The target is a YCII-related domain-containing protein from Pseudomonadota.

Target sequence, whose residues carry no prefix below: MLYAVLFTDNLQSASARGRLMPEHLAFLHAHREHIQAAGPLLETSNEQSAGGLWLVEADSADRVLQLVHDDPFWPSGLRESFRILQWRQVFVRDSNGSIA

Starting antibody Fv, with heavy (H:) and light (L:) chains each numbered sequentially: VH: QVQLQETGGGLVQPGASMKLSCKASGFTLTSYPMYWVRQRPGQGLEWVAWIRFFDGDTDYNDKVKGRATITRDTSSNTAYLQMSSLTSEDTAVYYCARYKSSALYWGQGTTVTVSS VL: DIVLTQTPLTLPVSPGQRATISCRASQSLQLNNVDYLQWYQQKPGQPPKLLVYWASRLESGVPARFSGSGSGTDFTLTIHPVEPEDFATYFCQQLSKMTLTFGGGTKLEIK

The predicted pose of the binder on its target:
């Protein structure tokens, strides 16, 4: 199952992000069989931070929930909230997958 | 295998200091907070202190604030709890515990007895 | 500070029966549709052992006769059927940000 995770970040913890980034990236790499993509979101109108997004392949939403809580960004307080959504892809363009 | 091993307990005199150690194996302390929790004889569980390893931030229960210090040695994968001015109310089993998914996973504990 | 109040303090039951233990929080433990309440079992001379996390999720290796329920401020641990090895003390615990609190405990005793 593919899941999307939308994060809202705590603005008061922004300085800790830089200090914790190496550990966050190591976490993402260690779970790369599940976490397919991860990165910050920006407002298109003013480029202000708009949280983050993960795309996660997992057997259940509970597995995704464990990954959210095991990321160093969570117990540090950098993430204010999250929303886990199952993403049913109807169309994927240009994945090596010309369907042949 | 993730394991936590507390050491440094024993008999101490009132007014003395102690230093407890918690050695972690099977995971690295730098990414996650660690907790010290104690249990006085016949009583429940009481949080003592936590440390957030990436920046070294700490906090303490009001009962020990001012006489307790939690520190770390990342090279030995070990956390420490030092307490001074011990009284009989500090007699307890002291556990270290690691955070995972908002739950705690506990060491075996080390017993501190403050003779009065 | 969040206070956790467990009832009863002592619960006598016979093996094979249902045991029901309550934990009430002084404020809601729910954030992001997750209830941050855990249940632990502790036998004399042993550290606490995790049974249930996030109110209702059973820890790996814990028998299915244990279950957690509840939301917000009111939570329940249920053991059915009670087995002889289940006579122990049970604690609820919350972790809000970095601060821990524990319930006072419920001693499950043979009737």
């Amino acid at each position: 199952m593919l899941y999307a995770v939308l994060f809202t970040d705590n603005l008061q913890s922004a300085s800790a992000r830089g200090r914790l980034m190496p550990e966050h990236l190591a976490f993402l790499h260690a779970h790369r069989e599940h976490i397919q993509a991860a990165g910050p979101l920006l407002e298109t109108s003013n480029e202000q931070s708009a949280g983050g997004l993960w795309l996660v392949e997992a057997d259940s939403a509970d597995r995704v929930l464990q990954l959210v809580h095991d990321d160093p960004f969570w117990p540090s307080g950098l993430r204010e909230s999250f929303r886990i959504l199952q993403w049913r892809q109807v169309f994927v363009r240009d994945s090596n997958g010309s369907i042949a | 295998q993730v394991q936590l091993q507390e050491t440094g307990g024993g008999l101490v005199q009132p007014g003395a200091s102690m230093k407890l150690s918690c050695k972690a194996s099977g995971f690295t302390l730098t990414s996650y907070p660690m907790y010290w929790v104690r249990q006085r004889p016949g009583q429940g569980l009481e949080w003592v202190a936590w440390i957030r390893f990436f920046d070294g931030d700490t906090d303490y229960n009001d009962k020990v604030k001012g006489r307790a210090t939690i520190t770390r040695d990342t090279s030995s994968n070990t956390a420490y709890l030092q307490m001074s001015s011990l009284t009989s109310e500090d007699t307890a089993v002291y556990y270290c515990a690691r955070y995972k998914s908002s739950a705690l996973y506990w060491g075996q504990g080390t017993t501190v007895t403050v003779s009065s | 500070d969040i206070v956790l109040t467990q009832t009863p303090l002592t619960l006598p039951v016979s093996p094979g029966q249902r045991a029901t233990i309550s934990c009430r929080a002084s404020q809601s433990l729910q954030l992001n549709n997750v209830d941050y309440l855990q249940w632990y079992q502790q036998k004399p001379g042993q550290p606490p052992k995790l049974l249930v996390y996030w109110a209702s999720r059973l820890e790996s290796g814990v028998p299915a006769r244990f279950s957690g329920s509840g939301s917000g401020t009111d939570f329940t641990l249920t053991i059915h059927p009670v087995e002889p090895e289940d006579f122990a003390t049970y604690f609820c615990q919350q972790l809000s940000k970095m601060t821990l609190t524990f319930g006072g405990g419920t001693k499950l005793e043979i009737k």

All structures and binding changes here are computed predictions, and none has been confirmed by measurement.

What happens with asparagine in place of H:Ser31, isoleucine in place of H:Pro33 and arginine in place of H:Lys100? The serine grazes Glu23 and Pro72, the proline rests on Pro75, and the lysine forms a salt bridge with Asp70. The combination is predicted to be strongly deleterious. No reliable pose emerges, so no single mutation can be blamed, and the starting design remains the running best.

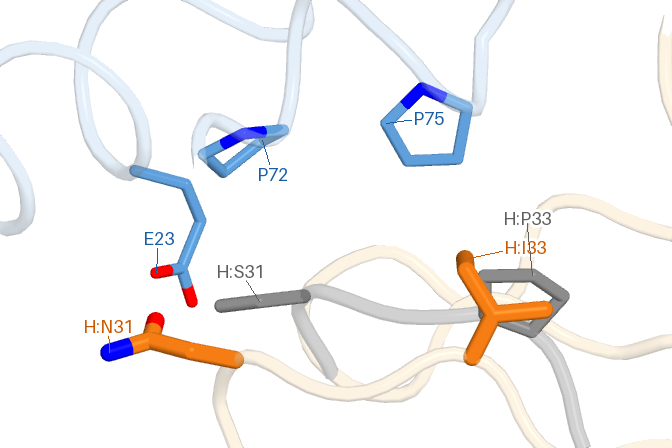
Asparagine in place of H:Ser31 and isoleucine in place of H:Pro33 near Glu23, Pro72 and Pro75, with old side chains gray, new ones orange and target residues blue. The close-ups each come from a single predicted structure, whose polar contacts are dashed; the discussion ignores those that don't recur across predictions.

How does the design fare with phenylalanine in place of H:Arg52, which lies against Ser76 from CDR-H2? The predicted effect is severely deleterious, and the mutation is dropped. The antibody cannot be placed with confidence, leaving no contacts to explain why.

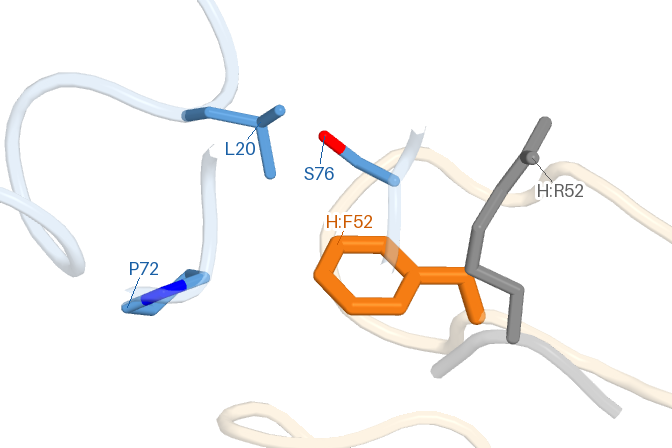
Phenylalanine in place of H:Arg52, with Leu20, Pro72 and Ser76.

What about tryptophan in place of H:Pro33, serine in place of H:Phe54 and histidine in place of L:Trp54? The proline meets Pro75, the phenylalanine covers Leu20 and Ser76, and the tryptophan spans Leu65, Gln66 and His69. This design is predicted to be highly deleterious and is discarded. Its pose is uncertain, though shrinking two aromatic side chains may remove useful packing.

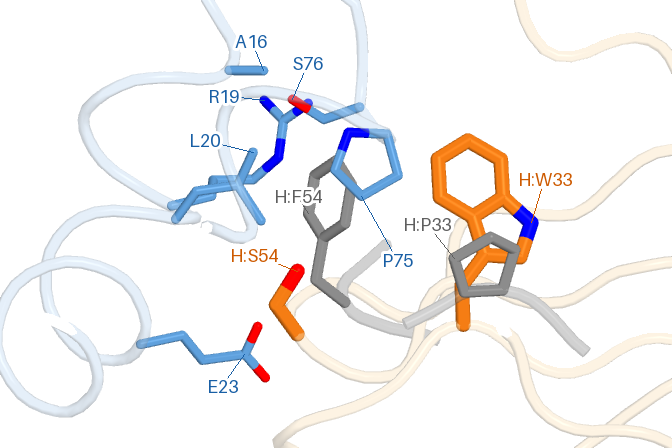
Tryptophan in place of H:Pro33 and serine in place of H:Phe54, near Leu20, Glu23, Pro75 and Ser76.

Suppose phenylalanine in place of H:Arg52 comes with proline in place of H:Phe53 and serine in place of H:Asp55: what then? The arginine touches Ser76, H:Phe53 has no stable partner, and the aspartate only brushes Arg19. Together they are predicted to be beneficial, and all three enter the running best.

H:Phe52 now nestles against Leu20, Glu23, Pro72 and Ser76. H:Ser55 hydrogen bonds to Glu23 through both backbone and side chain, while H:Pro53 just reaches it. H:Phe54 gains packing on Pro22 and a backbone hydrogen bond to Glu23, and H:Asp57 pairs with Arg19. Meanwhile H:Tyr32 leaves Asp70 and H:Pro33 leaves Pro75. Since H:Phe52 is unfavorable alone, it seems to need a reshaped or less acidic loop around it.

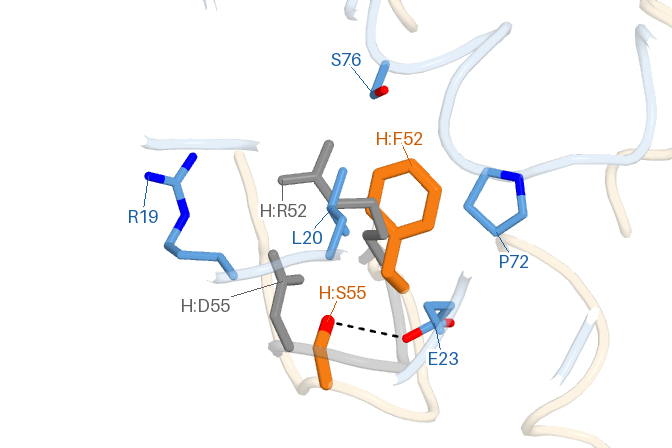
Phenylalanine in place of H:Arg52 and serine in place of H:Asp55 near Arg19, Leu20, Glu23 and Ser76, with the old binder laid onto the new pose.

What does isoleucine in place of H:Phe54 do? The ring lies on Pro22, Glu23 and Ala26, and its backbone hydrogen bonds to Glu23. The mutation is predicted to be beneficial and is carried forward. Isoleucine keeps everything except the Ala26 contact. A compact hydrophobic group may sit more comfortably on this helix, although the contacts alone do not explain the gain.

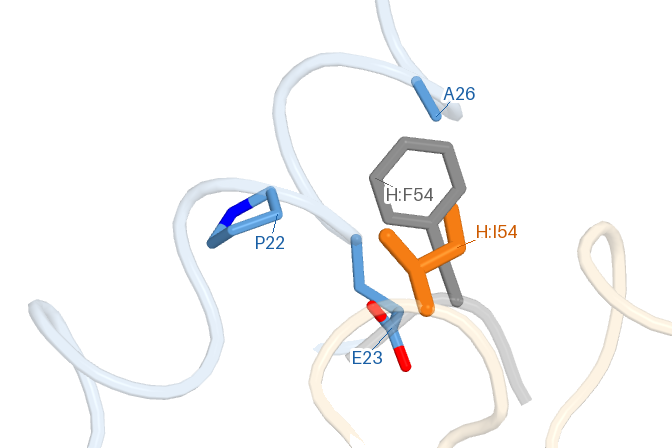
Isoleucine in place of H:Phe54, with Pro22, Glu23 and Ala26.

What follows from aspartate in place of H:Ser55, aspartate in place of L:Tyr36 and arginine in place of L:Lys97? The serine's backbone bonds to Glu23, and the tyrosine hydrogen bonds to His69 while packing against it and Trp74. The lysine skims Asn10, Pro75, Ser76 and Gly77. The prediction is strongly deleterious, so none is kept. No dependable pose results; an acid beside Glu23 and the missing tyrosine ring are both plausible causes.

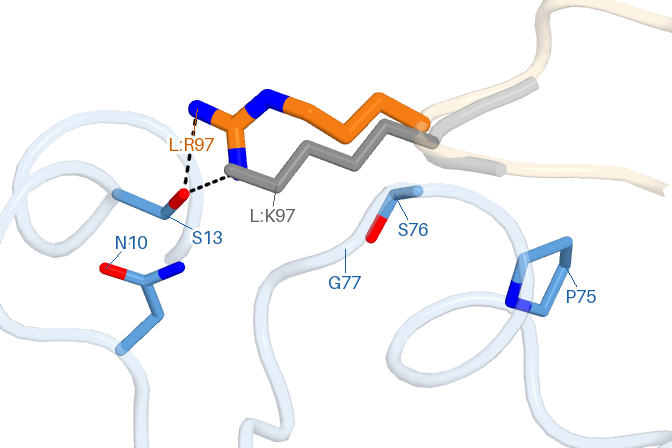
Arginine in place of L:Lys97, near Asn10, Pro75, Ser76 and Gly77.

How about leucine in place of H:Phe52, aspartate in place of H:Ser102 and glutamine in place of L:Trp54? The phenylalanine contacts Leu20, Glu23 and Pro72, the serine lightly touches His69, and the tryptophan covers Leu65, Gln66 and His69. These mutations are predicted to be severely deleterious and are set aside. The complex has no trustworthy arrangement, perhaps because each chain gives up a broad aromatic contact.

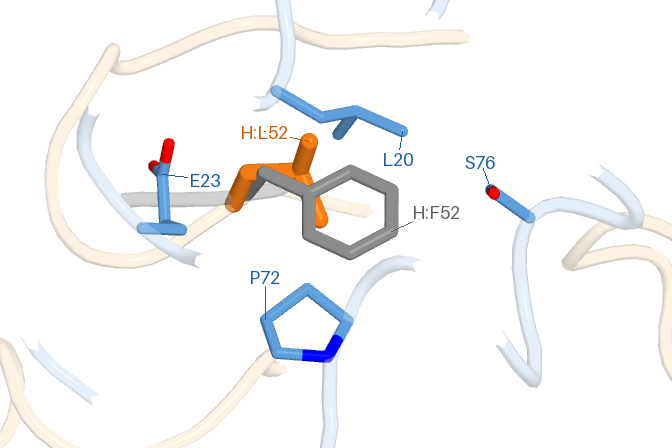
Leucine in place of H:Phe52, with Leu20, Glu23, Pro72 and Ser76.

What is the effect of phenylalanine in place of L:Leu95, a CDR-L3 residue resting on Pro75? It is predicted to be beneficial and joins the running best. The partner is still Pro75, so the gain probably reflects a better fit: aromatic faces often stack well against proline rings.

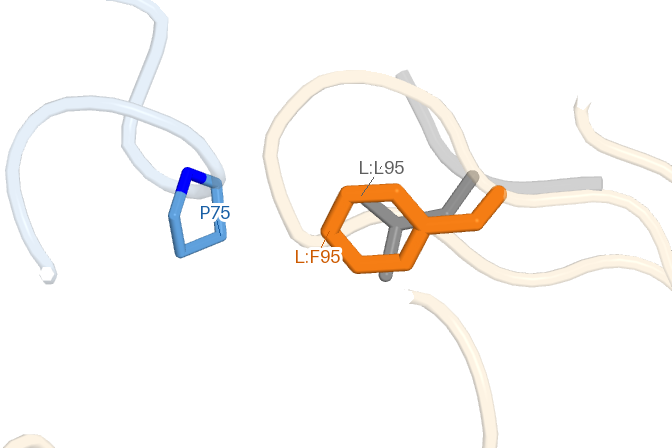
Phenylalanine in place of L:Leu95, beside Pro75.

What does isoleucine in place of H:Pro33 do by itself, now that the proline has no lasting target contact? The predicted effect is neutral, and proline stays. Isoleucine reaches Pro75 and L:Met98 picks up Ser76, but H:Lys100 loses its packing on Asp70. These shifts may simply cancel.

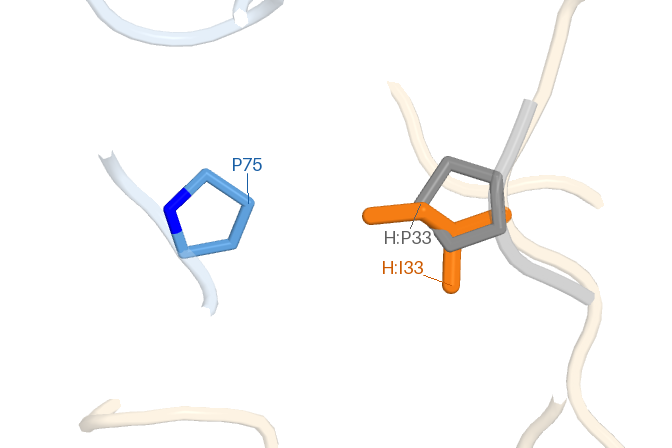
Isoleucine in place of H:Pro33, beside Pro75.

Where do phenylalanine in place of H:Pro53, valine in place of H:Ile54 and tyrosine in place of H:Lys100 lead? The proline grazes Glu23, and the isoleucine packs on Pro22 and Glu23 with a backbone bond to the latter. The lysine lies along Asp70 and forms a salt bridge with it. The set is predicted to be deleterious and is not adopted.

Valine preserves the isoleucine's contacts, H:Phe53 adds a backbone hydrogen bond to Glu23, and L:Met98 meets Ser76. Tyrosine still lies against Asp70 but supplies no positive charge. The lost salt bridge is a likely cause, though this design does not isolate it.

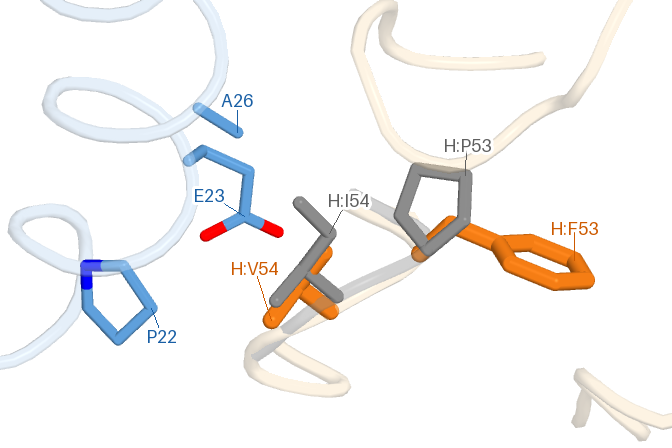
Phenylalanine in place of H:Pro53 and valine in place of H:Ile54, with Pro22, Glu23 and Ala26.

Does asparagine in place of L:Ser96, which makes no consistent contact from CDR-L3, change anything? It is predicted to be neutral, and serine is retained. Asparagine finds no partner either, which probably accounts for the indifference.

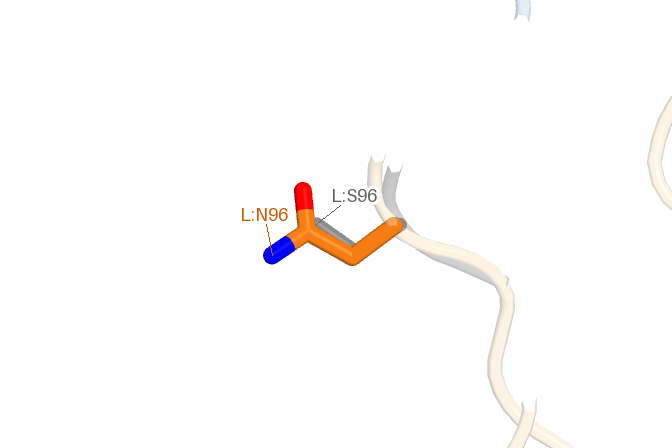
Asparagine in place of L:Ser96, with no target residue close enough to draw.

What comes of phenylalanine in place of H:Tyr99, valine in place of L:Tyr36 and serine in place of L:Arg57? H:Tyr99 hydrogen bonds to the His69 backbone and rests on Pro75. L:Tyr36 bonds to His69 and packs against it and Trp74, while the arginine pairs with Asp62. A large deleterious effect is predicted, and the running best stands.

Phenylalanine keeps Pro75 but lacks the hydroxyl for His69. Valine and serine both fall out of steady contact, and L:Lys97 loses Gly77. Giving up the His69 hydrogen bonds along with a salt bridge probably explains the drop, but their shares cannot be separated.

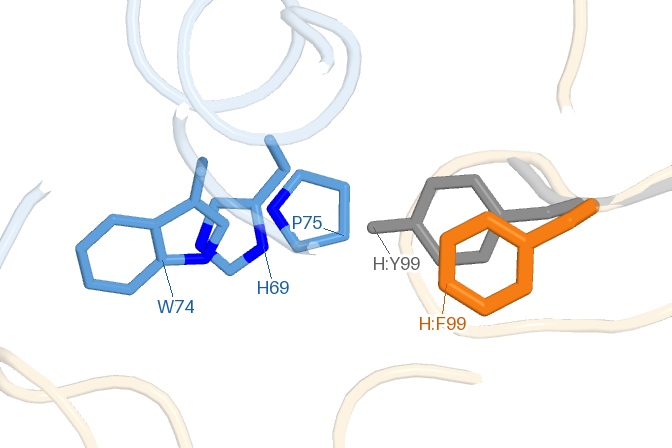
Phenylalanine in place of H:Tyr99, with His69, Trp74 and Pro75.

What if the only mutation is aspartate in place of H:Ser55, whose backbone and hydroxyl both bond to Glu23? This is predicted to be strongly deleterious, so serine stays. No confident complex is obtained, but repulsion between neighboring carboxylates is a reasonable inference. The starting design presumably accommodates this aspartate because its loop sits differently, and the same conflict could explain why H:Phe52 alone is unfavorable.

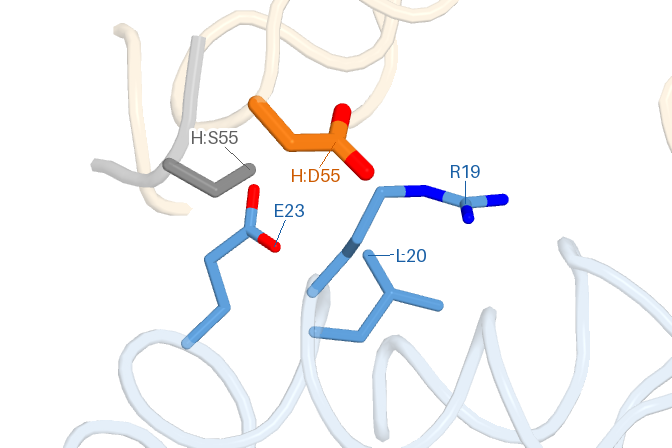
Aspartate in place of H:Ser55, with Arg19, Leu20 and Glu23.

How does the interface respond to asparagine in place of L:Asp35, a CDR-L1 residue with no regular target partner? The prediction is neutral, and the mutation is left out. Asparagine also stays clear of the target, suggesting that this charge matters little.

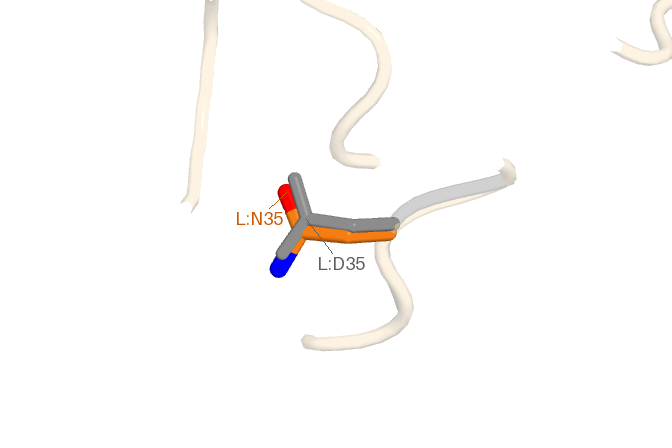
Asparagine in place of L:Asp35, with no target residue near enough to show.

What about phenylalanine in place of L:Tyr53, a framework residue that hydrogen bonds to Gln66? This is predicted to be neutral, and the running best keeps tyrosine. Without the hydroxyl, the position loses steady contact. The bond seems to contribute little, perhaps because water can satisfy Gln66 equally well.

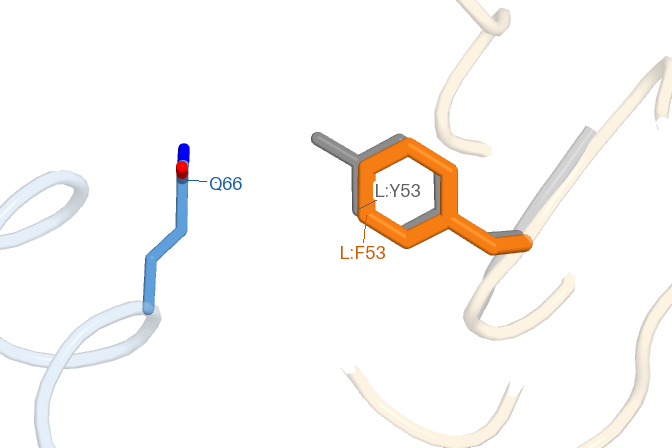
Phenylalanine in place of L:Tyr53, beside Gln66.

What happens with tyrosine in place of L:Asn32, which packs against Ser81 and Phe82 and hydrogen bonds to the Phe82 backbone? The mutation is predicted to be deleterious and is rejected. Tyrosine bonds to the Glu80 backbone and lies on Glu80 and Ser81, abandoning Phe82. The short amide apparently matches this strand better than a long ring does.

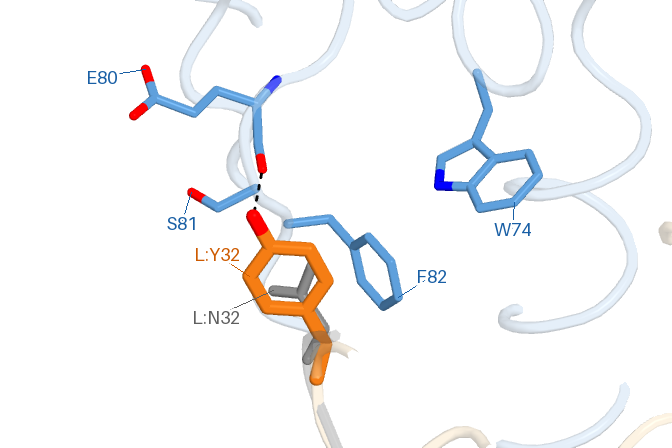
Tyrosine in place of L:Asn32, with Trp74, Glu80, Ser81 and Phe82.

How does asparagine in place of H:Ser55 compare, given the serine's backbone and side-chain bonds to Glu23? It is predicted to be highly deleterious and is not kept. Asparagine retains the backbone bond and presses against Glu23, but its side chain bonds to the Arg19 backbone instead. H:Lys100 also loses its packing on Asp70. Charge therefore cannot be the whole story here: both asparagine and aspartate may be too large, and neither offers serine's hydroxyl.

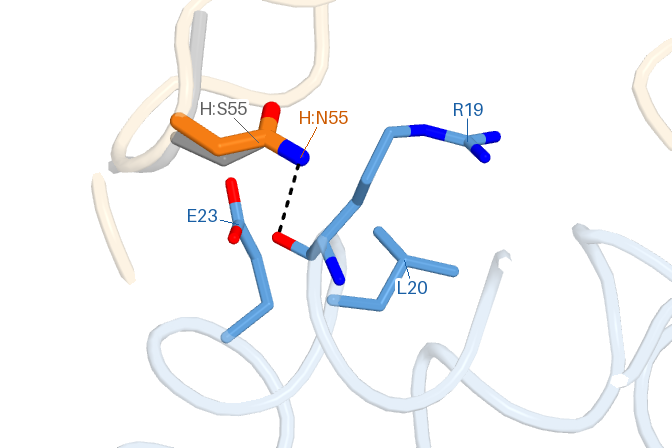
Asparagine in place of H:Ser55, with Arg19, Leu20 and Glu23.

The best design overall carries H:Phe52, H:Pro53, H:Ile54, H:Ser55 and L:Phe95. It is predicted to bind far better than the start, with moderate confidence in the modelled interface.

Final sequences: VH: QVQLQETGGGLVQPGASMKLSCKASGFTLTSYPMYWVRQRPGQGLEWVAWIFPISGDTDYNDKVKGRATITRDTSSNTAYLQMSSLTSEDTAVYYCARYKSSALYWGQGTTVTVSS VL: DIVLTQTPLTLPVSPGQRATISCRASQSLQLNNVDYLQWYQQKPGQPPKLLVYWASRLESGVPARFSGSGSGTDFTLTIHPVEPEDFATYFCQQFSKMTLTFGGGTKLEIK

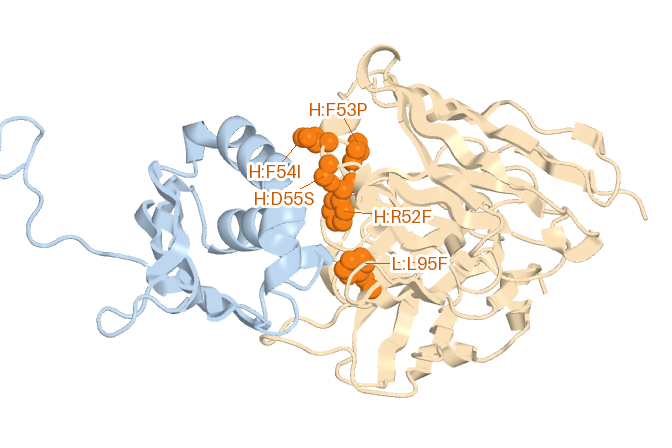
The whole final complex, with the target pale blue, the binder pale orange and side chains that differ from the start as orange spheres.

Against this target, the predictions favor a CDR-H2 loop fitted around Glu23. That means a small hydroxyl at H:55, a branched hydrophobic side chain at H:54 against Pro22, and an aromatic ring at H:52 against Leu20 and Pro72, provided H:Pro53 and H:Ser55 accompany it. They also favor an aromatic face at L:95 on Pro75 and a short amide at L:32 for the Phe82 backbone.

The modelled interface further rests on H:Tyr99 and L:Tyr36 bonding to His69, and L:Trp54 covering Leu65, Gln66 and His69. Charges are matched by H:Lys100 with Asp70 and L:Arg57 with Asp62. These residues are changed only in combinations, so the case for keeping each is less certain. The H:Asp57 salt bridge with Arg19 and the H:Ser101 hydrogen bonds to Asp70 go untested.

The predictions argue against aspartate or asparagine at H:55 in the remodelled loop, tyrosine at L:32, and stripping several aromatic or charged contacts at once. The mutations tried singly at H:33, L:35, L:53 and L:96 are expected to make little difference.